# Fitting a minibinder to a Pseudomonas antitoxin domain

The site on this target, a Pseudomonas protein containing an antitoxin Xre/MbcA/ParS toxin-binding domain, posed a problem of mixed chemistry. Aromatic and aliphatic side chains lay beside lysines and arginines, so a binder had to cover a greasy surface while accommodating positive charges.

Target sequence: MFAEVMREDAYQSYRIRLESLLGIPRNACDQDVHKMIEAGFPTSRLKELYDLGMISTSERDQIIALRTLKARTAGKKRLTLHESDRLFRYVHITAMAEVLFGDKIKAKRWLSKPKDRFAGRKPLEMLSTFPGTREVEVMLIRVAEPFAF

Starting minibinder, 66 residues: MSKQERWDLMQKILRKEARKFILENPDYNKVEVAMYLIDDLGMSPEEANTALLFVMDSMRKEKLIQ

This is the structural model for those sequences.
Amino acid sequence: MFAEVMREDAYQSYRIRLESLLGIPRNACDQDVHKMIEAGFPTSRLKELYDLGMISTSERDQIIALRTLKARTAGKKRLTLHESDRLFRYVHITAMAEVLFGDKIKAKRWLSKPKDRFAGRKPLEMLSTFPGTREVEVMLIRVAEPFAF
Amino acid sequence: MSKQERWDLMQKILRKEARKFILENPDYNKVEVAMYLIDDLGMSPEEANTALLFVMDSMRKEKLIQ
Repeated sequence: MFAEVMREDAYQSYRIRLESLLGIPRNACDQDVHKMIEAGFPTSRLKELYDLGMISTSERDQIIALRTLKARTAGKKRLTLHESDRLFRYVHITAMAEVLFGDKIKAKRWLSKPKDRFAGRKPLEMLSTFPGTREVEVMLIRVAEPFAF
Repeated sequence: MSKQERWDLMQKILRKEARKFILENPDYNKVEVAMYLIDDLGMSPEEANTALLFVMDSMRKEKLIQ
């Protein structure tokens, strides 16, 4: 993953965070992660994040509408591929920012403020697409440049 | 003004702002300072990091930071 260009200790912290939030094994390769996203994450992962206050209502709504989430939970179904891909993009960027800032609250604040570089969008709003996610990812890496490699 | 002269002037401005911000916010790490320069002063990551590395080295030699 692009996060692999971070320093080794930062990359391990990032992987531990992915495992904690999504159950992705720390030794999972990109093909393994792809397969997990295709299969869909359990709705319980998203519900736990929301119930623990780790994601806001607006962030949850970016991933899946509440009505849809309730229906999937009631049916004991997993998130779809597209819902899981959105969840993964959110967790991926959040974990990178948390490691980079060294503080979850400061990372969340930066991710939630509109940026002129993103045409007035919040970094979190850029995550609606892969290209937008890549723009945020690249900025985080460029700021960390002395720490990458 | 040449491109190099504009770069040099920008770096002087950024160094002054970075130094001021660090002194006013002693518990901020270098990423937080870099993001201030980028977000609030509109600098590129490269401009901000260059100024910040210079200032932190200078302040370390002055024993103002570790």

All structures and all effects on binding were computed rather than measured. Each design was made from the current lead, initially the starting minibinder, and compared with it.

## 1. N29W and E46Q

The binder's loop residue N29 hydrogen-bonded to the backbone of target F101, and its E46, in helix 3, formed a salt bridge with target R142. Together, N29W and E46Q left the predicted hold on the target far looser, and were dropped. No reliable pose emerged. Both polar links may have been lost, but their contributions could not be separated.

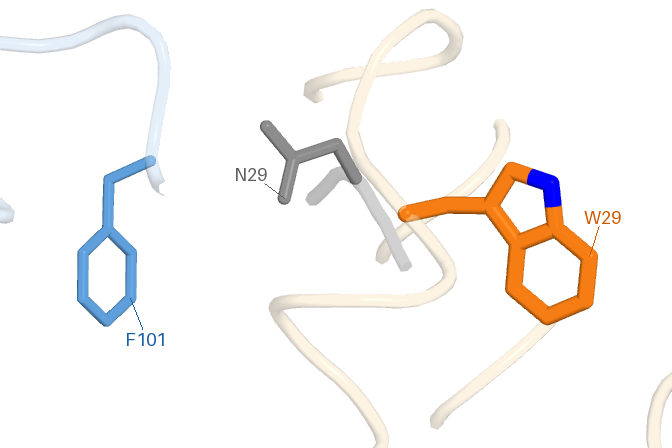
N29W beside target F101, with the old side chain gray, the new one orange and the target blue. Here and below, any dashes link polar atoms that lie close in one sampled model; the text follows the consensus of the predictions, so the two can differ.

## 2. P45L

P45L replaced a helix 3 proline that rested against target R142. Per the model, binding moved downward, so the proline stayed. The complex could not be placed with confidence, but leucine's longer reach may have fitted this spot poorly.

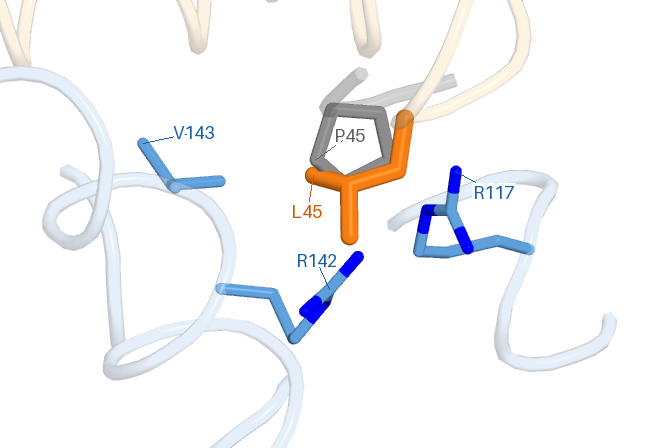
P45L with target R117, R142 and V143.

## 3. P45Q

P45Q exchanged the same proline, next to target R142, for glutamine. In the predictions this variant looked like a far worse binder than the current lead and was set aside. Its pose was uncertain. A flexible, polar amide may have been even harder to accommodate than leucine, since burying it costs hydrogen bonds to water.

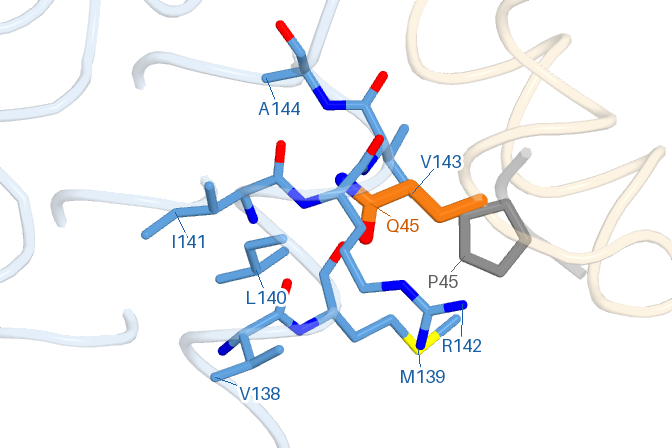
P45Q laid onto the earlier design's pose, with target residues V138 through A144.

## 4. A34G

A34G removed the methyl group of a helix 2 alanine that had no steady contact with the target. In the computational screen, it was predicted to weaken binding greatly and was rejected. No dependable pose or lost contact explained this. Glycine favors helices much less than alanine does, so it may have destabilized helix 2.

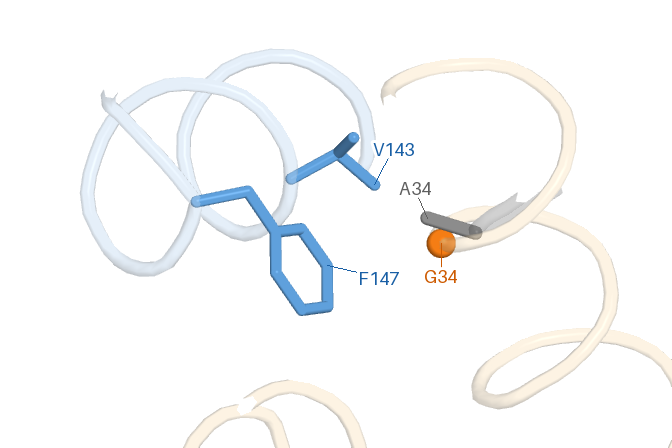
A34G near target V143 and F147.

## 5. V31L and D39S

In binder helix 2, V31 lay against target L100 and F101, while D39 hydrogen-bonded to target W110 and formed a salt bridge with target K115. V31L with D39S left the modelled grip much looser, and neither was kept. The binding geometry was unresolved. Serine lacks aspartate's charge and reach, and leucine might have crowded its neighbors, so either could have been responsible.

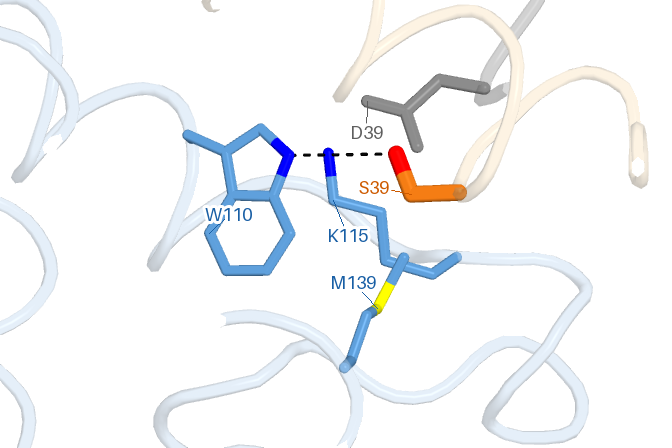
D39S with target W110, K115 and M139.

## 6. V31F and N49W

V31F enlarged the binder residue touching target L100 and F101, and N49W replaced a helix 3 asparagine that hydrogen-bonded to the backbone of target R142. Computed binding moved neither clearly up nor down, so the current lead stood.

F31 kept valine's partners. W49 hydrogen-bonded to the backbone of target V143 and lay against that residue and F147, while binder D27, Y28 and E32 picked up contacts with target R109. The added contacts brought no evident benefit, perhaps because fitting in larger rings carried a cost.

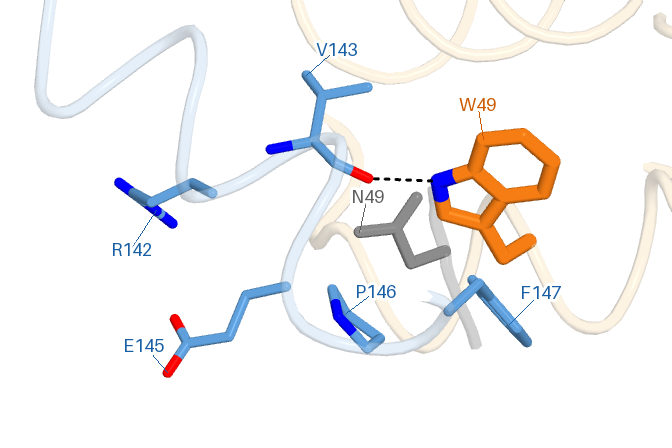
N49W with target R142, V143, E145, P146 and F147.

## 7. Y28W and K30P

Y28W changed a binder loop residue with no lasting target contact, and K30P replaced a lysine at the start of helix 2 that touched target F147. The variant looked like a far better binder in the model and became the current lead, carrying both mutations forward.

W28 only grazed target K106, and P30 still met target F147. Nearby, binder D27 gained a salt bridge with target K106, and binder N29 and V31 settled against target F101 and A144, respectively. Proline often suits a helix's first turn and may have steadied this segment, although neither mutation was tested alone.

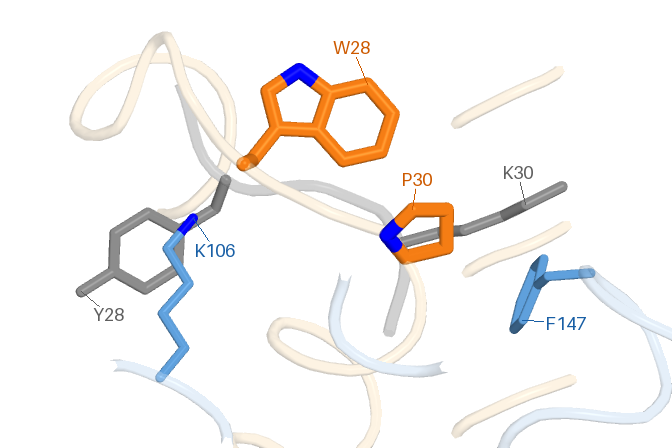
K30P and Y28W with target K106 and F147.

## 8. M35A and I38E

From binder helix 2, M35 reached target F101, W110, M139, L140 and V143, and I38 covered target M139 and V143. The combination of M35A and I38E was predicted to weaken binding sharply and was discarded. No trustworthy pose was obtained. Alanine probably left the hydrophobic patch underfilled, while glutamate would have brought a charge against it.

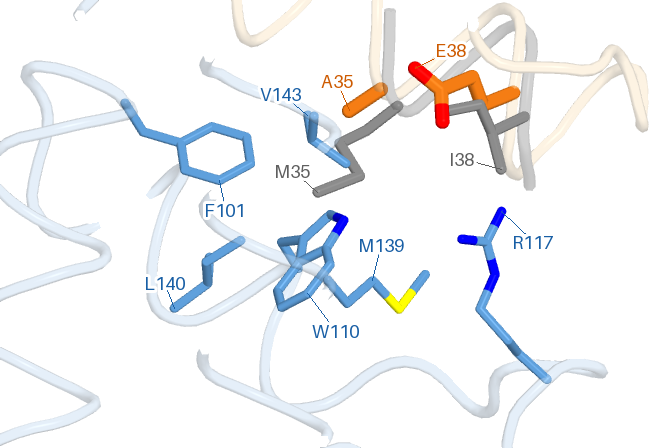
M35A and I38E with target F101, W110, R117, M139, L140 and V143.

## 9. M35F

M35F put an aromatic ring in place of the methionine that contacted target F101, W110, M139, L140 and V143. It left the predicted hold tighter, and this design became the current lead.

F35 touched the same target residues, suggesting that its broader, stiffer side chain filled the space better and suited the neighboring aromatic rings. The gain came even though binder N49 lost its hydrogen bond to the backbone of target R142.

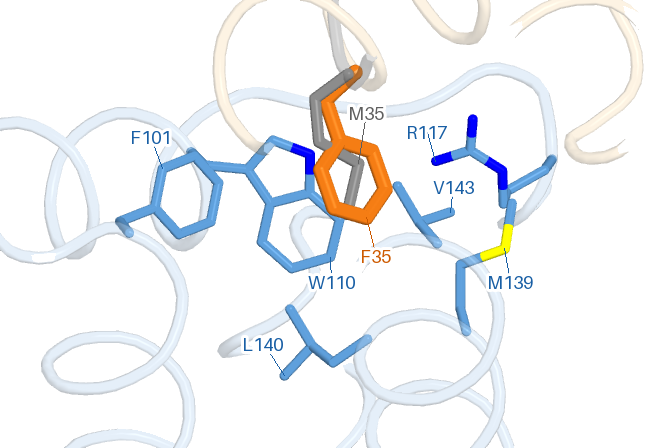
M35F with target F101, W110, R117, M139, L140 and V143.

## 10. F35V and M56F

F35V shrank the binder residue on the hydrophobic patch, and M56F altered a helix 3 methionine that leaned on target F147. Per the model, binding fell steeply, and the current lead was retained. The variant had no well-defined pose. Valine was plausibly too short to replace the ring, though a bulkier residue 56 could also have interfered.

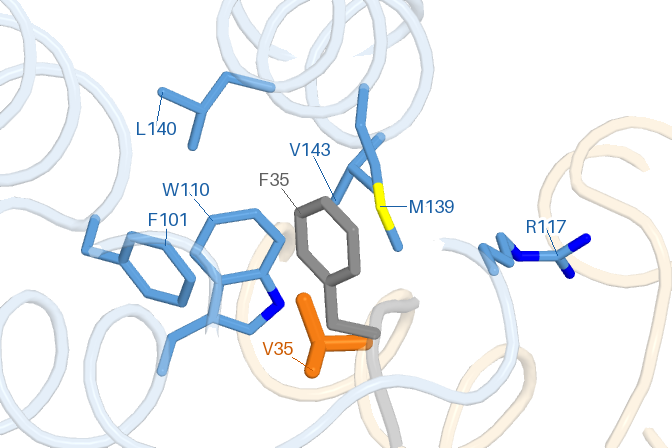
F35V with target F101, W110, R117, M139, L140 and V143.

## 11. E32D and F35D

Binder E32, in helix 2, touched target F101 and formed a salt bridge with target K106, while F35 occupied the hydrophobic patch. With E32D and F35D, the design looked like a much poorer binder computationally and went no further. Its placement was unreliable. Burying a carboxylate at position 35 was probably costly, and the shorter acid at 32 may have struggled to reach the lysine.

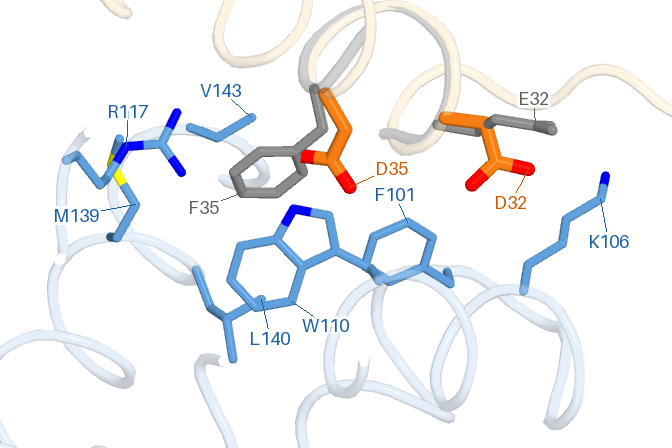
F35D and E32D laid onto the earlier design's pose, with target residues including F101, K106, W110 and V143.

## 12. E32K and F35M

E32K reversed the charge paired with target K106, and F35M returned methionine to the hydrophobic patch. The screen predicted much weaker binding, so both were dropped.

K32 found a salt bridge with target D103 but sat close to the positive target K106, and M35 lacked the ring's contact with target L140. Binder D27, N29 and I38 also lost contacts. The decline exceeded the earlier gain from M35F, which suggested that charge repulsion added to the cost of removing the ring.

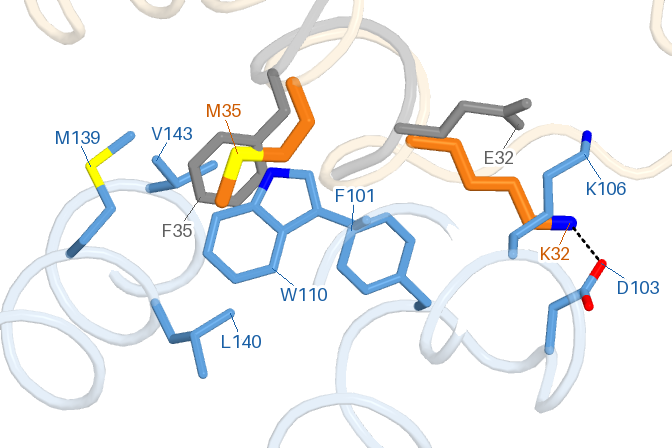
F35M and E32K with target residues including F101, D103, K106, W110 and L140.

## 13. Q4R and A34V

Q4R changed a helix 1 residue without a regular target partner, and A34V enlarged an alanine that only brushed target V143 and F147. The pair left the computed hold far looser and was not adopted.

R4 made no steady contact either, whereas V34 pressed against target V143 and F147. Binder I38, P45 and N49 lost contacts with target V143, although N49 regained its bond to the backbone of target R142. Valine may have acted as a wedge. Read alongside A34G, this suggested that alanine balanced small size with helix stability, though Q4R could not be ruled out.

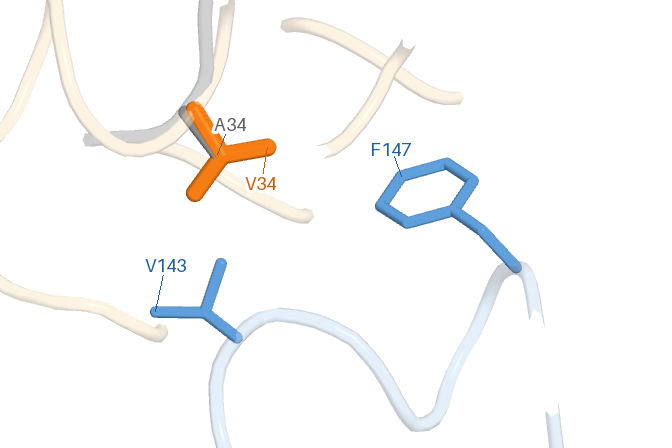
A34V with target V143 and F147.

## 14. P30L and F35N

P30L replaced the binder proline touching target F147, and F35N replaced the ring on the hydrophobic patch with an amide. Modelled binding moved far downward, leaving the current lead in place. No convincing pose was found. Asparagine was probably too small and polar for the patch, and losing proline may have relaxed the start of helix 2.

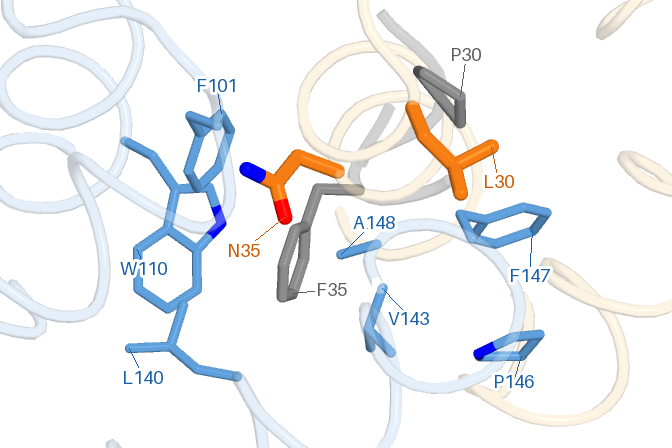
F35N and P30L laid onto the earlier design's pose, with target residues including F101, W110, V143 and F147.

## 15. D27P and F35H

The binder's loop residue D27 held target K106 through a salt bridge and a backbone hydrogen bond, and its F35 sat among target F101, W110 and their aliphatic neighbors. The variant with D27P and F35H looked like a far weaker binder in the predictions and was rejected. Its contacts could not be assigned reliably. Proline could not have kept the salt bridge, and histidine, though aromatic, may have been too polar.

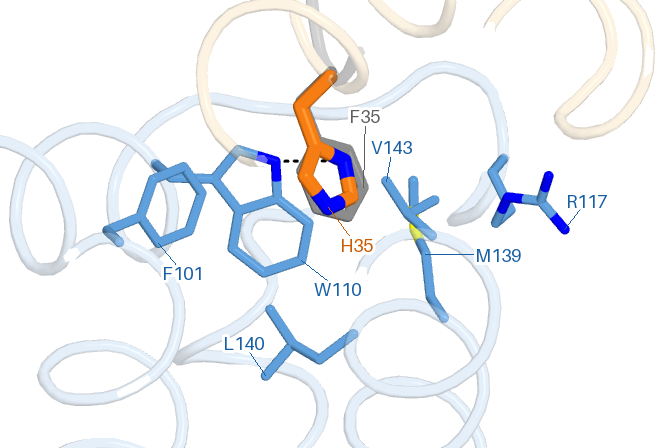
F35H with target F101, W110, R117, M139, L140 and V143.

## 16. L14G and P45I

L14G removed a helix 1 side chain with no persistent target contact, and P45I replaced the proline that by then touched target M139, R142 and V143. The pair was predicted to strengthen binding, and both mutations entered the current lead.

I45 kept proline's partners, G14 made no steady contact, and binder E46 gained a salt bridge with target R142. Isoleucine, which branches close to the backbone, may have fitted where leucine and glutamine had not. However, those were tested in a different background, and L14G may have contributed indirectly.

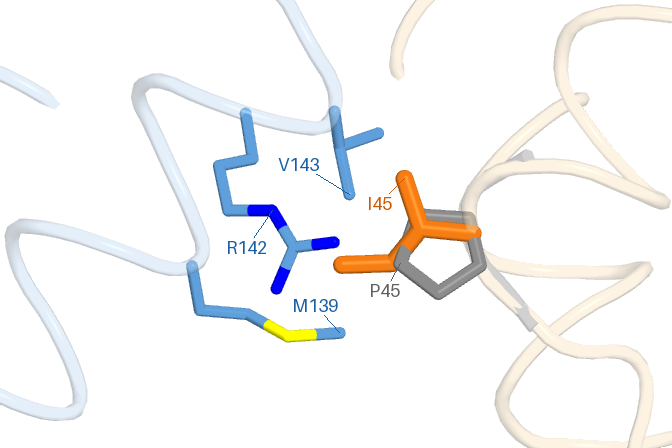
P45I with target M139, R142 and V143.

## 17. Y36F and E46K

Y36F removed a hydroxyl from a helix 2 residue that did not consistently touch the target, and E46K reversed the charge paired with target R142. They left the predicted hold about as it was, and the current lead stayed. Neither new side chain made a steady target contact. The salt bridge therefore seemed dispensable, unless Y36F compensated, which made N29W the likelier cause of the loss in design 1.

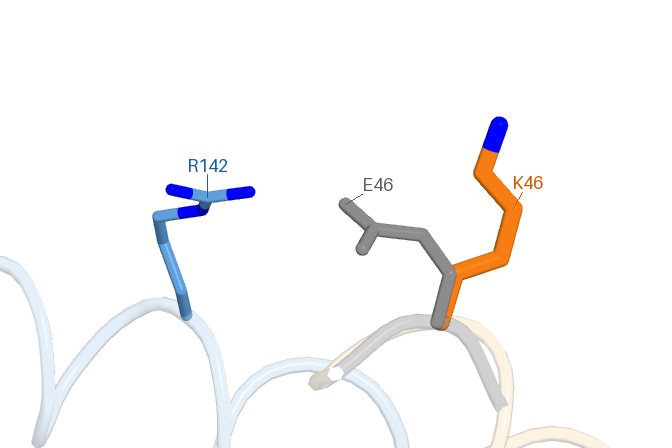
E46K with target R142.

## What the predictions favored

Design 16 was the best overall, with far better predicted binding than the start and a confidently modelled interface. It carried L14G, Y28W, K30P, M35F and P45I.

Final sequence: MSKQERWDLMQKIGRKEARKFILENPDWNPVEVAFYLIDDLGMSIEEANTALLFVMDSMRKEKLIQ

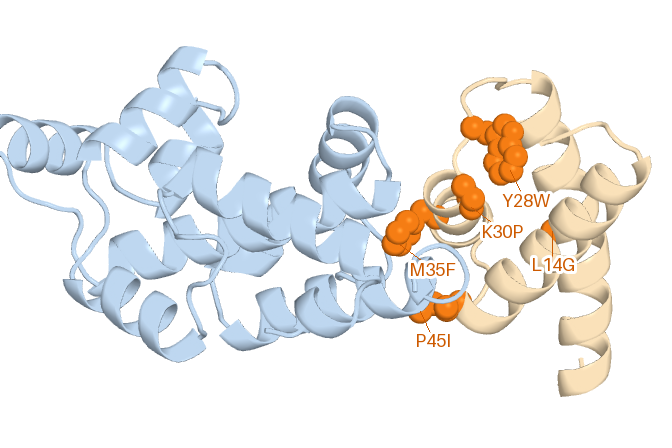
The final complex, with the target pale blue, the binder pale orange and the side chains that differ from the start as orange spheres.

The predictions favored a large, nonpolar side chain at binder position 35, facing target F101, W110, M139, L140 and V143. Phenylalanine's advantage over methionine there was the only gain traced to a single mutation. Binder V31, I38 and I45 extended the hydrophobic surface, while P30, L52, L53 and M56 gathered around target F147. P30 was favored together with W28, and I45 together with G14.

Around this center, the favored design placed the acidic binder residues D27 and E32 against target K106, and D39 against target W110, K115 and R117. The amides of binder N29 and N49 hydrogen-bonded to the target backbone, though position 49, like 46, appeared tolerant of change.

The predictions argued against glycine at binder position 34 and, in the starting background, leucine or glutamine at 45. With the caution that the evidence came from paired mutations, they also disfavored small or polar residues at 35, valine at 34, lysine at 32, glutamate at 38, tryptophan at 29, and loss of the acid at 27 or 39.